The target is a DUF317 domain-containing protein from Streptomyces.

Target sequence: MSTTPGPHAPSPTGAPGGREWLTDCHCAEPVLHLLTEEGWSIVTDGGTNIHCTSPDGAVYVGFLPETVEAALYDTLWLVSVEDPHTGARWTQKFTAGTPAQAVAGFVAALIATPTRACPVCR

Starting minibinder sequence: SEDERELRRLRRELRRRREEILRKIAAAGGDKEAVHADVEEYAEYANAKYRRIAIVQSRVEKARAQQQ

Computed backbone of the complex, before any changes:
């Protein structure tokens, strides 16, 4: 099989420019790889759901294919953040259509961004 | 251990609340808007418990690895 594609080979999935991941990667692995390297606690629940907690406990990331939320509302990923100083909380949900690499990028931004006071919000 | 008992308690509580929300969904007959608030409340409850499970499970795994 001499099918090693060159840099100009057309994508068989129809996504131009080799960005097939935009519509294709739907497993948990890109996120789990990131979180393992960052020292997060990663726990399964005896099925396919995976629950991840940052070392300081402030950030939760769930890969949740076997939940009520996934079945009814297509919530495959849940990111939950709680600020330990203010108690403020927010969440971000991603559907099954969201590539895991994009979810990993979102989470990576949370890990990499230093805490700074916003001059507008205080 | 205390952590193993905690895990069993947390998983039992999650199972009970999951069964409760499933009954509400069935009673709504497929009307997703009728149960939206209840499912959101359940999701917040489940999130808090899964955060705790992750912490406690990590301690159990560390303790088992040290004994081996």
């Amino acid at each position: 099989m001499s099918t090693t594609p060159g840099p100009h080979a057309p994508s068989p999935t129809g996504a131009p420019g080799g960005r097939e991941w935009l519509t294709d990667c739907h497993c948990a692995e890109p996120v789990l790889h990131l979180l393992t390297e960052e020292g997060w606690s990663i726990v399964t629940d005896g099925g396919t759901n995976i629950h991840c907690t940052s070392p300081d406990g402030a950030v939760y990331v769930g890969f949740l294919p076997e939940t009520v939320e996934a079945a009814l509302y297509d919530t495959l990923w849940l990111v939950s953040v709680e600020d330990p100083h203010t108690g403020a909380r927010w969440t971000q949900k991603f559907t099954a259509g969201t590539p895991a690499q994009a979810v990993a990028g979102f989470v990576a931004a949370l890990i990499a961004t230093p805490t700074r006071a916003c001059p507008v919000c205080r | 251990s205390e952590d193993e008992r905690e895990l069993r308690r947390l998983r039992r509580e999650l199972r009970r609340r999951r069964e409760e929300i499933l009954r509400k969904i069935a009673a709504a007959g497929g009307d997703k808007e009728a149960v939206h608030a209840d499912v959101e409340e359940y999701a917040e409850y489940a999130n808090a418990k899964y955060r705790r499970i992750a912490i406690v499970q990590s301690r159990v795994e560390k303790a088992r690895a040290q004994q081996q």

All structures and binding changes described here are computational predictions, not experimental observations.

What does Glu44→Ala, in the binder's second helix, do to the starting design?

Result: The replacement is computed to be favorable, and this design becomes the reference, the one to build on and compare against. The start has no reliable placement on the target, whereas this design does. Ala44 makes no lasting contact, so contacts alone do not explain the gain.

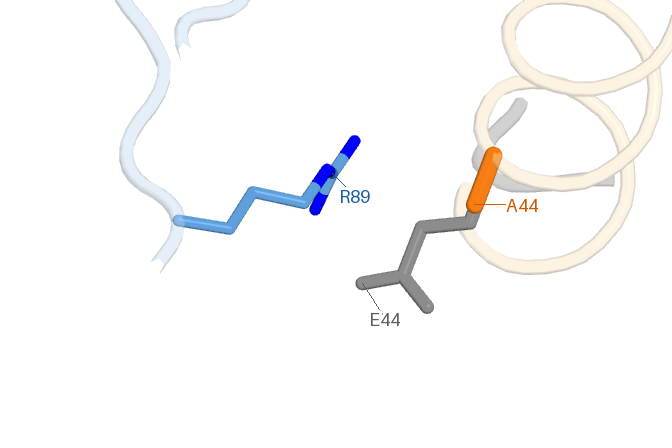
Glu44→Ala near target Arg89, with the old side chain gray, the new one orange and target residues blue. These views use one predicted model apiece and draw its polar contacts as dashes; the text follows the consensus of the predictions, so the two can differ.

How do Asn47→Arg, Tyr50→Met and Arg52→Gln fare together in the second helix?

Result: The design ranks far lower. In the reference, Asn47 rests against target Tyr60, Tyr50 lies against target Asp45 and His51, and Arg52 has no regular partner. The variant cannot be placed reliably, and this comparison cannot separate the three effects.

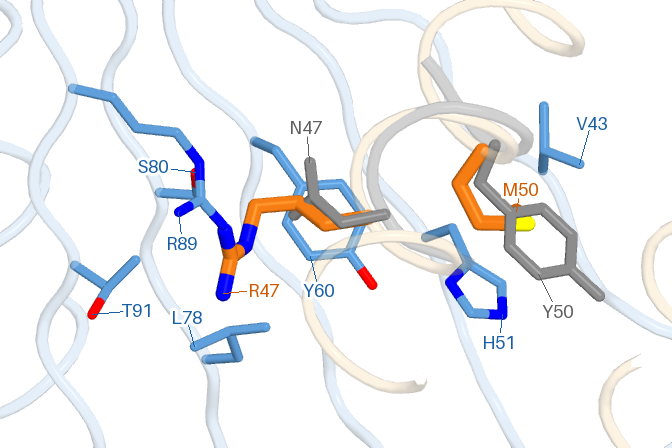
Tyr50→Met and Asn47→Arg, laid onto the reference pose near target His51 and Tyr60.

What about Tyr50→Met alone?

Result: The calculation strongly disfavors it, so this replacement suffices for a large loss. Flexible methionine may be a poor substitute for the ring against target Asp45 and His51.

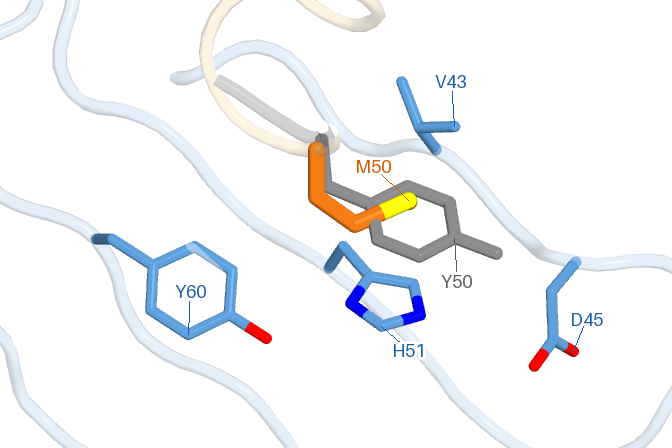
Tyr50→Met, laid onto the reference pose near target Asp45 and His51.

What follows from combining Ile25→Ala in the first helix, Lys32→Ile in the loop and Arg51→Lys in the second helix?

Result: This design ranks lower, and its position is uncertain. In the reference, Ile25 touches target Val68 and Leu72, and Lys32 meets target Leu72 and Tyr73. Arg51 lies against target Tyr60, hydrogen-bonds to Ser80 and forms a salt bridge with Glu82. Disturbing any of these could be responsible.

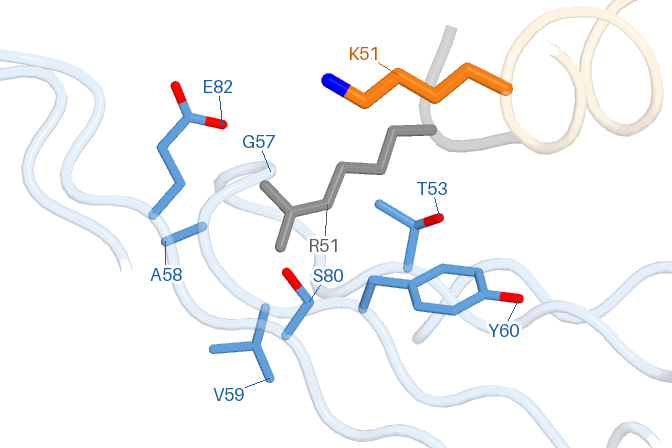
Arg51→Lys beside target Tyr60, Ser80 and Glu82.

How is Ala54→Ile, in the second helix, received?

Result: It is computed to be unfavorable. Ala54 sits against Thr53 on a target strand, where a branched side chain may lack room, though the variant gives no dependable structure to check.

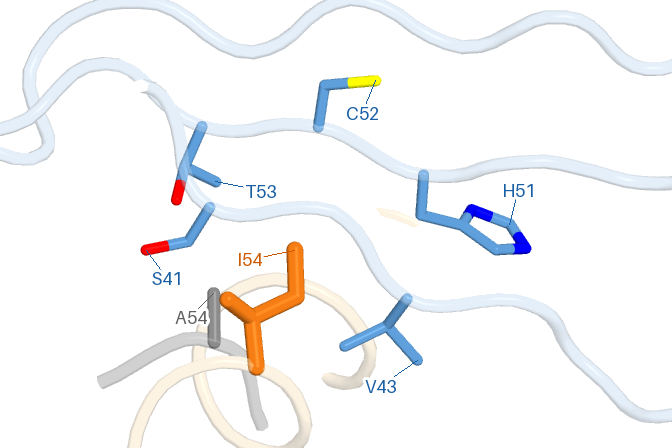
Ala54→Ile near target Val43, His51 and Thr53.

What happens with Lys32→Thr in the loop?

Result: The design ranks far lower, with no settled placement. Lys32 lies along target Leu72 and hydrogen-bonds to its backbone, while its own backbone bonds to target Tyr73. Short, branched threonine may not sustain this particular loop arrangement.

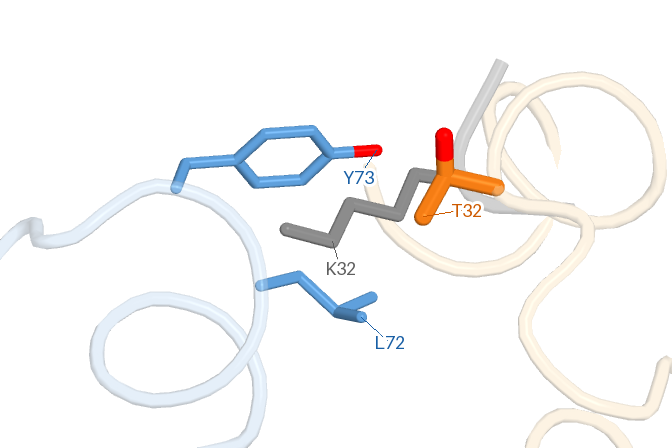
Lys32→Thr beside target Leu72 and Tyr73.

Where does His36→Glu, early in the second helix, rank?

Result: It ranks lower. His36 leans on target Tyr73, and a carboxylate is plausibly a poorer partner for that aromatic ring. The glutamate's own contacts are uncertain.

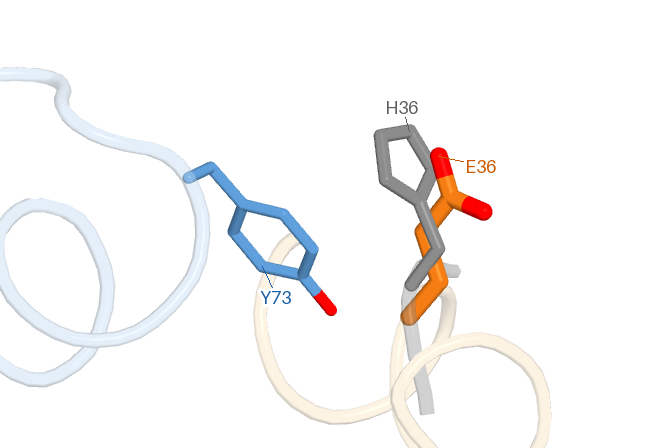
His36→Glu beside target Tyr73.

What does Tyr50→Asn do?

Result: It is strongly disfavored by the calculation, and no clear binding mode emerges. Asparagine is polar but probably too short to cover target Asp45 and His51 as tyrosine does.

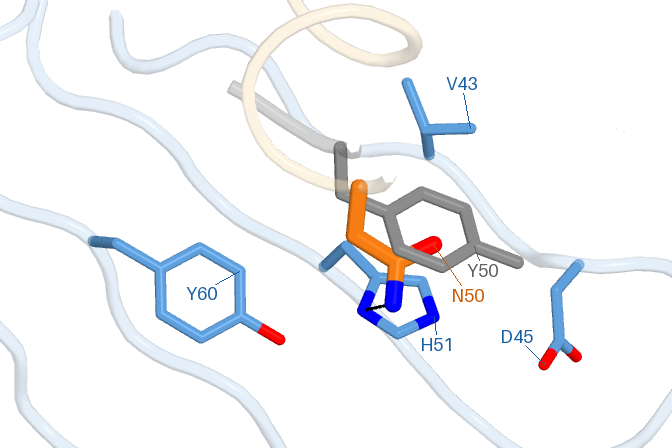
Tyr50→Asn near target Asp45 and His51.

How does Glu40→Gln, which removes a charge from the second helix, compare?

Result: The design ranks far lower and loses its defined placement. Glu40 forms a salt bridge with target Lys93. Glutamine is similar in size but neutral, which suggests that the charge matters in this reference.

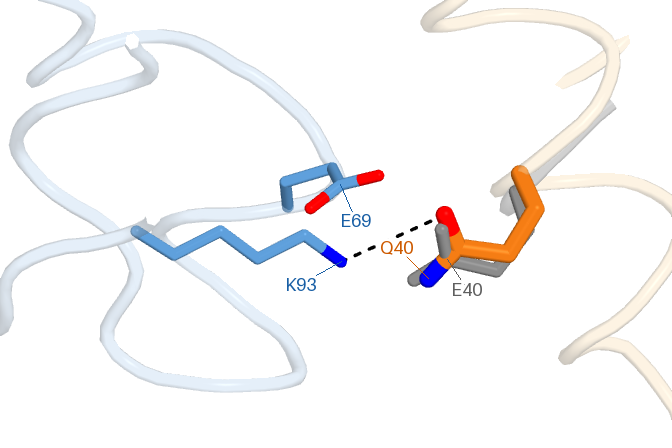
Glu40→Gln near target Glu69 and Lys93.

What comes of Arg11→Leu in the first helix?

Result: It is computed to be highly unfavorable. Arg11 donates a hydrogen bond to the backbone of target Thr44. A leucine side chain cannot, which may be why the binder no longer settles in place.

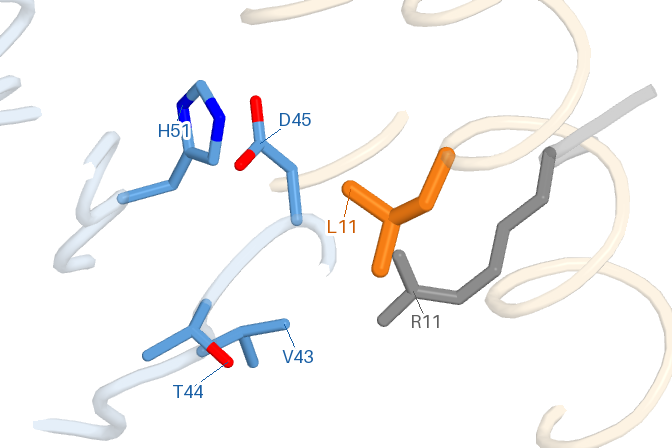
Arg11→Leu near target Thr44 and Asp45.

And Gln57→Tyr, late in the second helix?

Result: The calculation strongly disfavors it. Gln57 has no persistent target partner in this reference and the variant's placement is unreliable, so the contacts leave the loss unexplained.

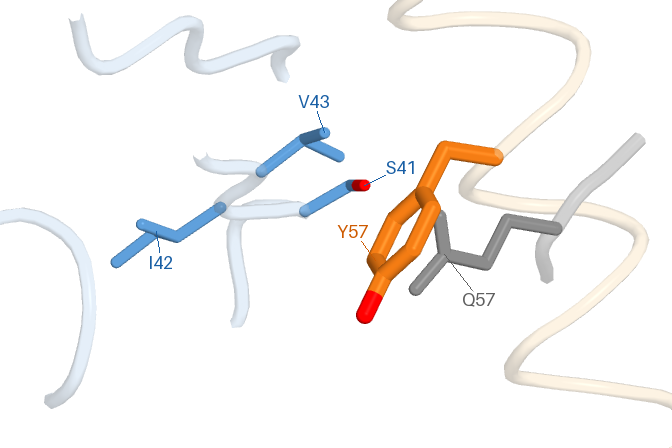
Gln57→Tyr near target Ser41, Ile42 and Val43.

What is the effect of Glu40→Gly?

Result: This design ranks far lower, again without a trustworthy complex. Like glutamine, glycine gives up the salt bridge to target Lys93, and its flexibility may also loosen the helix.

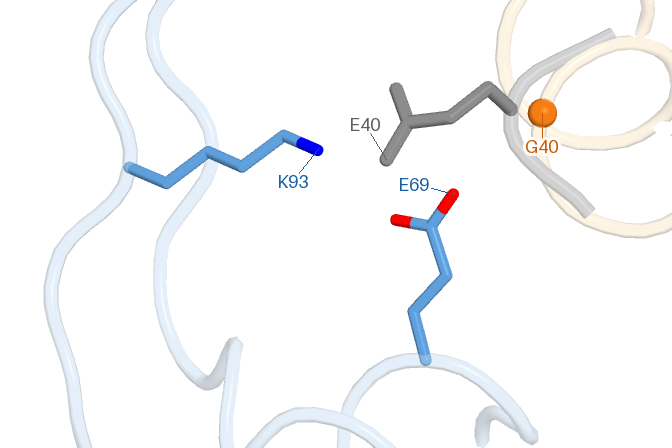
Glu40→Gly near target Glu69 and Lys93.

How does Val39→Ile fare alongside Asn47→Arg and Tyr50→Met, all in the second helix?

Result: The combination is computed to be very unfavorable. Val39 normally nestles against target Glu69 and Tyr73, but the new contacts are unresolved. Since Tyr50→Met is so costly alone, little can be concluded about the other two replacements.

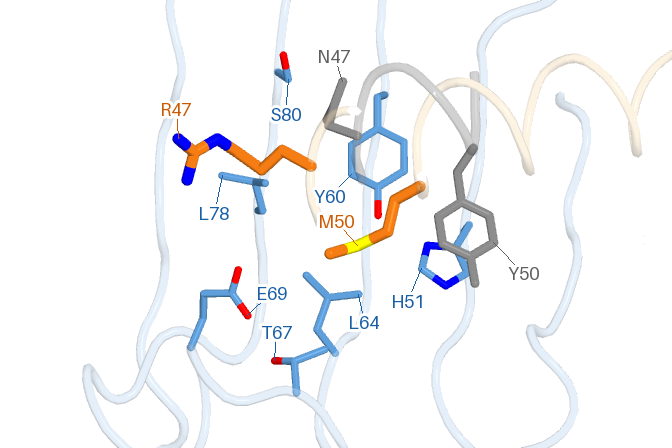
Tyr50→Met and Asn47→Arg near target His51, Tyr60 and Leu78.

What happens when Lys32→Asn in the loop joins Ala48→Arg and Arg51→Trp in the second helix?

Result: The design ranks far higher and becomes the reference, carrying all three forward. Trp51 gives up arginine's polar bonds to target Ser80 and Glu82 and spreads over Ala58, Val59, Tyr60, Ser80, Val81 and Glu82. Its broad ring plausibly suits this surface, formed mostly by strands. Arg48 reaches target Arg89 where alanine had no steady partner, while Asn32 lets go of target Leu72 and Tyr73.

The whole binder also shifts. Asn47 gains contact with target Leu78, and Tyr50 with target Tyr60 and Leu64. Meanwhile, binder Arg11, Ile25 and Glu40 lose their respective links to target Thr44, Val68 and Lys93. The tryptophan is a tempting explanation, but no design isolates it.

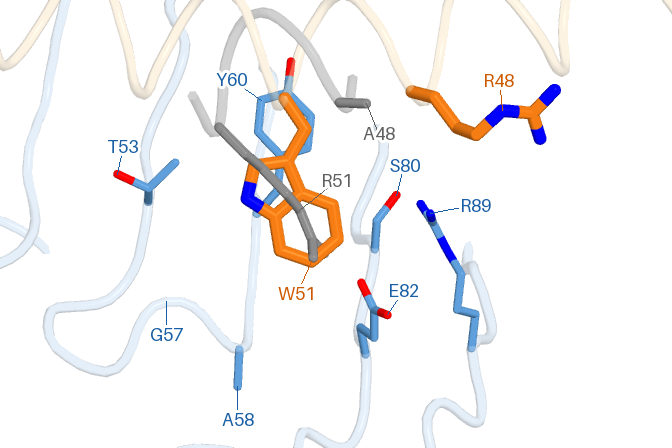
Arg51→Trp and Ala48→Arg near target Tyr60, Ser80, Glu82 and Arg89.

How does this reference respond to Arg18→Tyr in the first helix?

Result: The replacement is strongly disfavored by the calculation. Arg18 rests against Val68 on a target helix. A rigid ring may not fit where the flexible chain does, although the variant's geometry is uncertain.

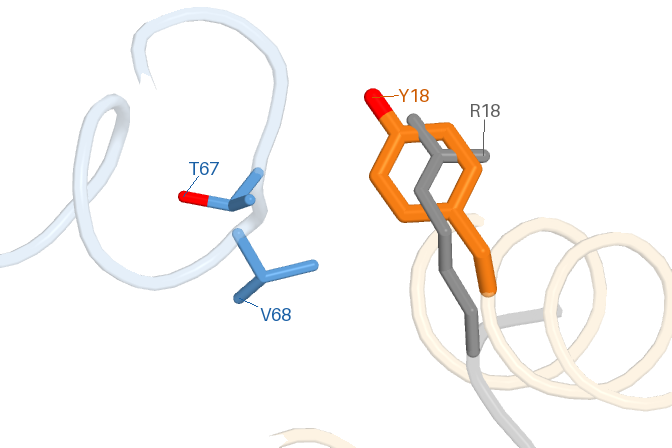
Arg18→Tyr beside target Thr67 and Val68.

What do Glu40→Gly, Arg48→Lys and Gln57→Tyr do together?

Result: The design ranks far lower and lacks a clear placement. In the reference, Glu40 now only grazes target Tyr73, Arg48 meets target Arg89, and Gln57 touches target Val43 and hydrogen-bonds to the Thr44 backbone. The glycine and tyrosine were each unfavorable before the shift, but their shares here are unknown.

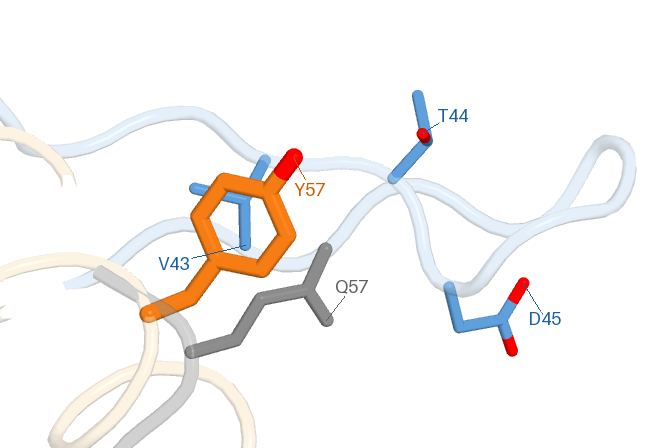
Gln57→Tyr near target Val43, Thr44 and Asp45.

Where does Tyr50→Arg leave the design?

Result: It is favored by the calculation and is kept in the new reference. Tyr50 touches target His51, Tyr60, Leu64, Thr67 and Glu69, hydrogen-bonding to the last. Arg50 retains His51 and Thr67 and forms a salt bridge with Glu69, so charge pairing may outweigh the lost packing. Unlike methionine or asparagine, both residues offer a long reach with a hydrogen-bonding tip, though those two replacements were made before the binder shifted.

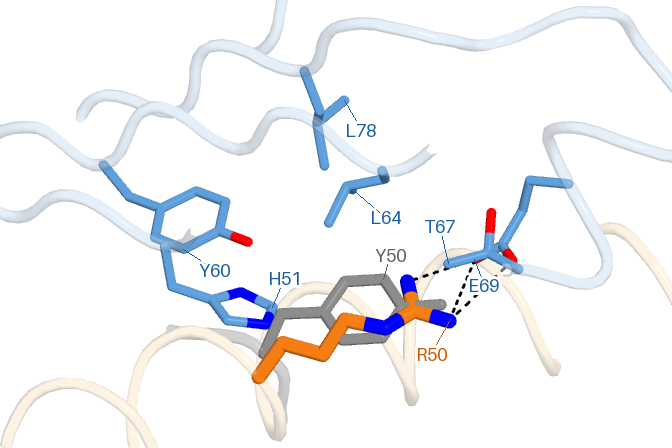
Tyr50→Arg near target His51, Thr67 and Glu69.

What about His36→Ser?

Result: The ranking is essentially unchanged, and the reference keeps histidine. His36 lies against target Tyr73 and hydrogen-bonds to it, whereas serine only brushes it. Binder Asp31 also loses contact with target Leu72. The contacts do not explain why these losses cost so little.

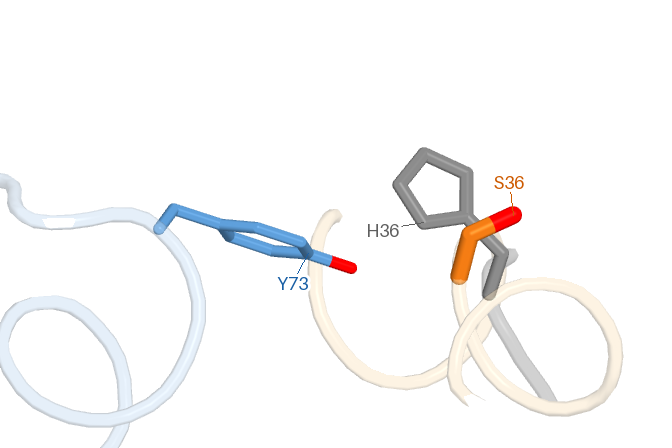
His36→Ser beside target Tyr73.

How do Leu22→Glu in the first helix, Asp31→Glu in the loop and Gln57→Arg in the second helix fare?

Result: Together they are computed to be highly unfavorable, leaving no dependable complex. In the reference, Leu22 touches target Val68, Asp31 meets target Leu72 and hydrogen-bonds to Tyr73, and Gln57 engages target Val43 and Thr44. A charge beside nonpolar Val68 could be costly, as could either longer side chain, but the effects cannot be separated.

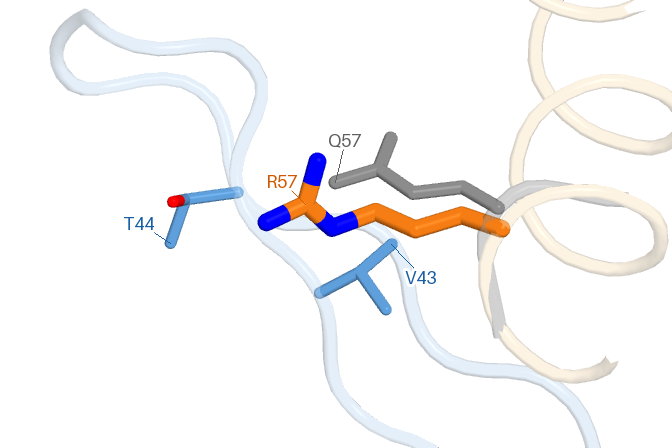
Gln57→Arg, laid onto the reference pose near target Val43 and Thr44.

The best design overall ranks far higher than the start and carries Lys32→Asn, Glu44→Ala, Ala48→Arg, Tyr50→Arg and Arg51→Trp. Its interface is predicted with confidence.

Final sequence: SEDERELRRLRRELRRRREEILRKIAAAGGDNEAVHADVEEYAAYANRKRWRIAIVQSRVEKARAQQQ

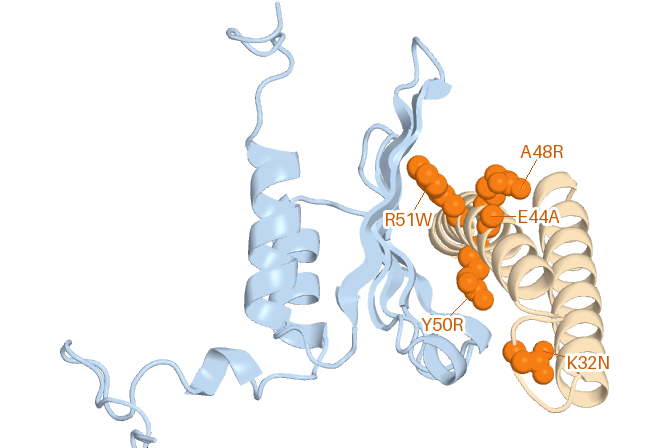
The final complex, with the target pale blue, the binder pale orange and side chains that differ from the start as orange spheres.

What, then, does this target want from a binder? The predictions favor a helix with a broad aromatic residue at position 51, covering the target strands around Tyr60 and Ser80, and a long, positive side chain at 50, paired with target Glu69. Neutral polar residues add hydrogen bonds: Asn47 to target Ser80, Gln57 to the target's Thr44 backbone and Ser58 to target Ser41. On the target's helical patch, Val68 is covered by binder Leu22 and Tyr42, and Leu72 and Tyr73 by binder Asp31 and Val39. Alanine is favored over glutamate at binder position 44. Arg48 is less certain, since it arrives with other replacements and ends up near the like charge of target Arg89.

The predictions argue against methionine or asparagine at binder position 50, isoleucine at 54, tyrosine at 18 or 57, and glutamate at 36, where serine is tolerated. Leucine at 11, threonine at 32 and glutamine or glycine at 40 are also disfavored, although the contacts they disturb belong to the earlier pose, and a preference seen in one pose need not carry over to another.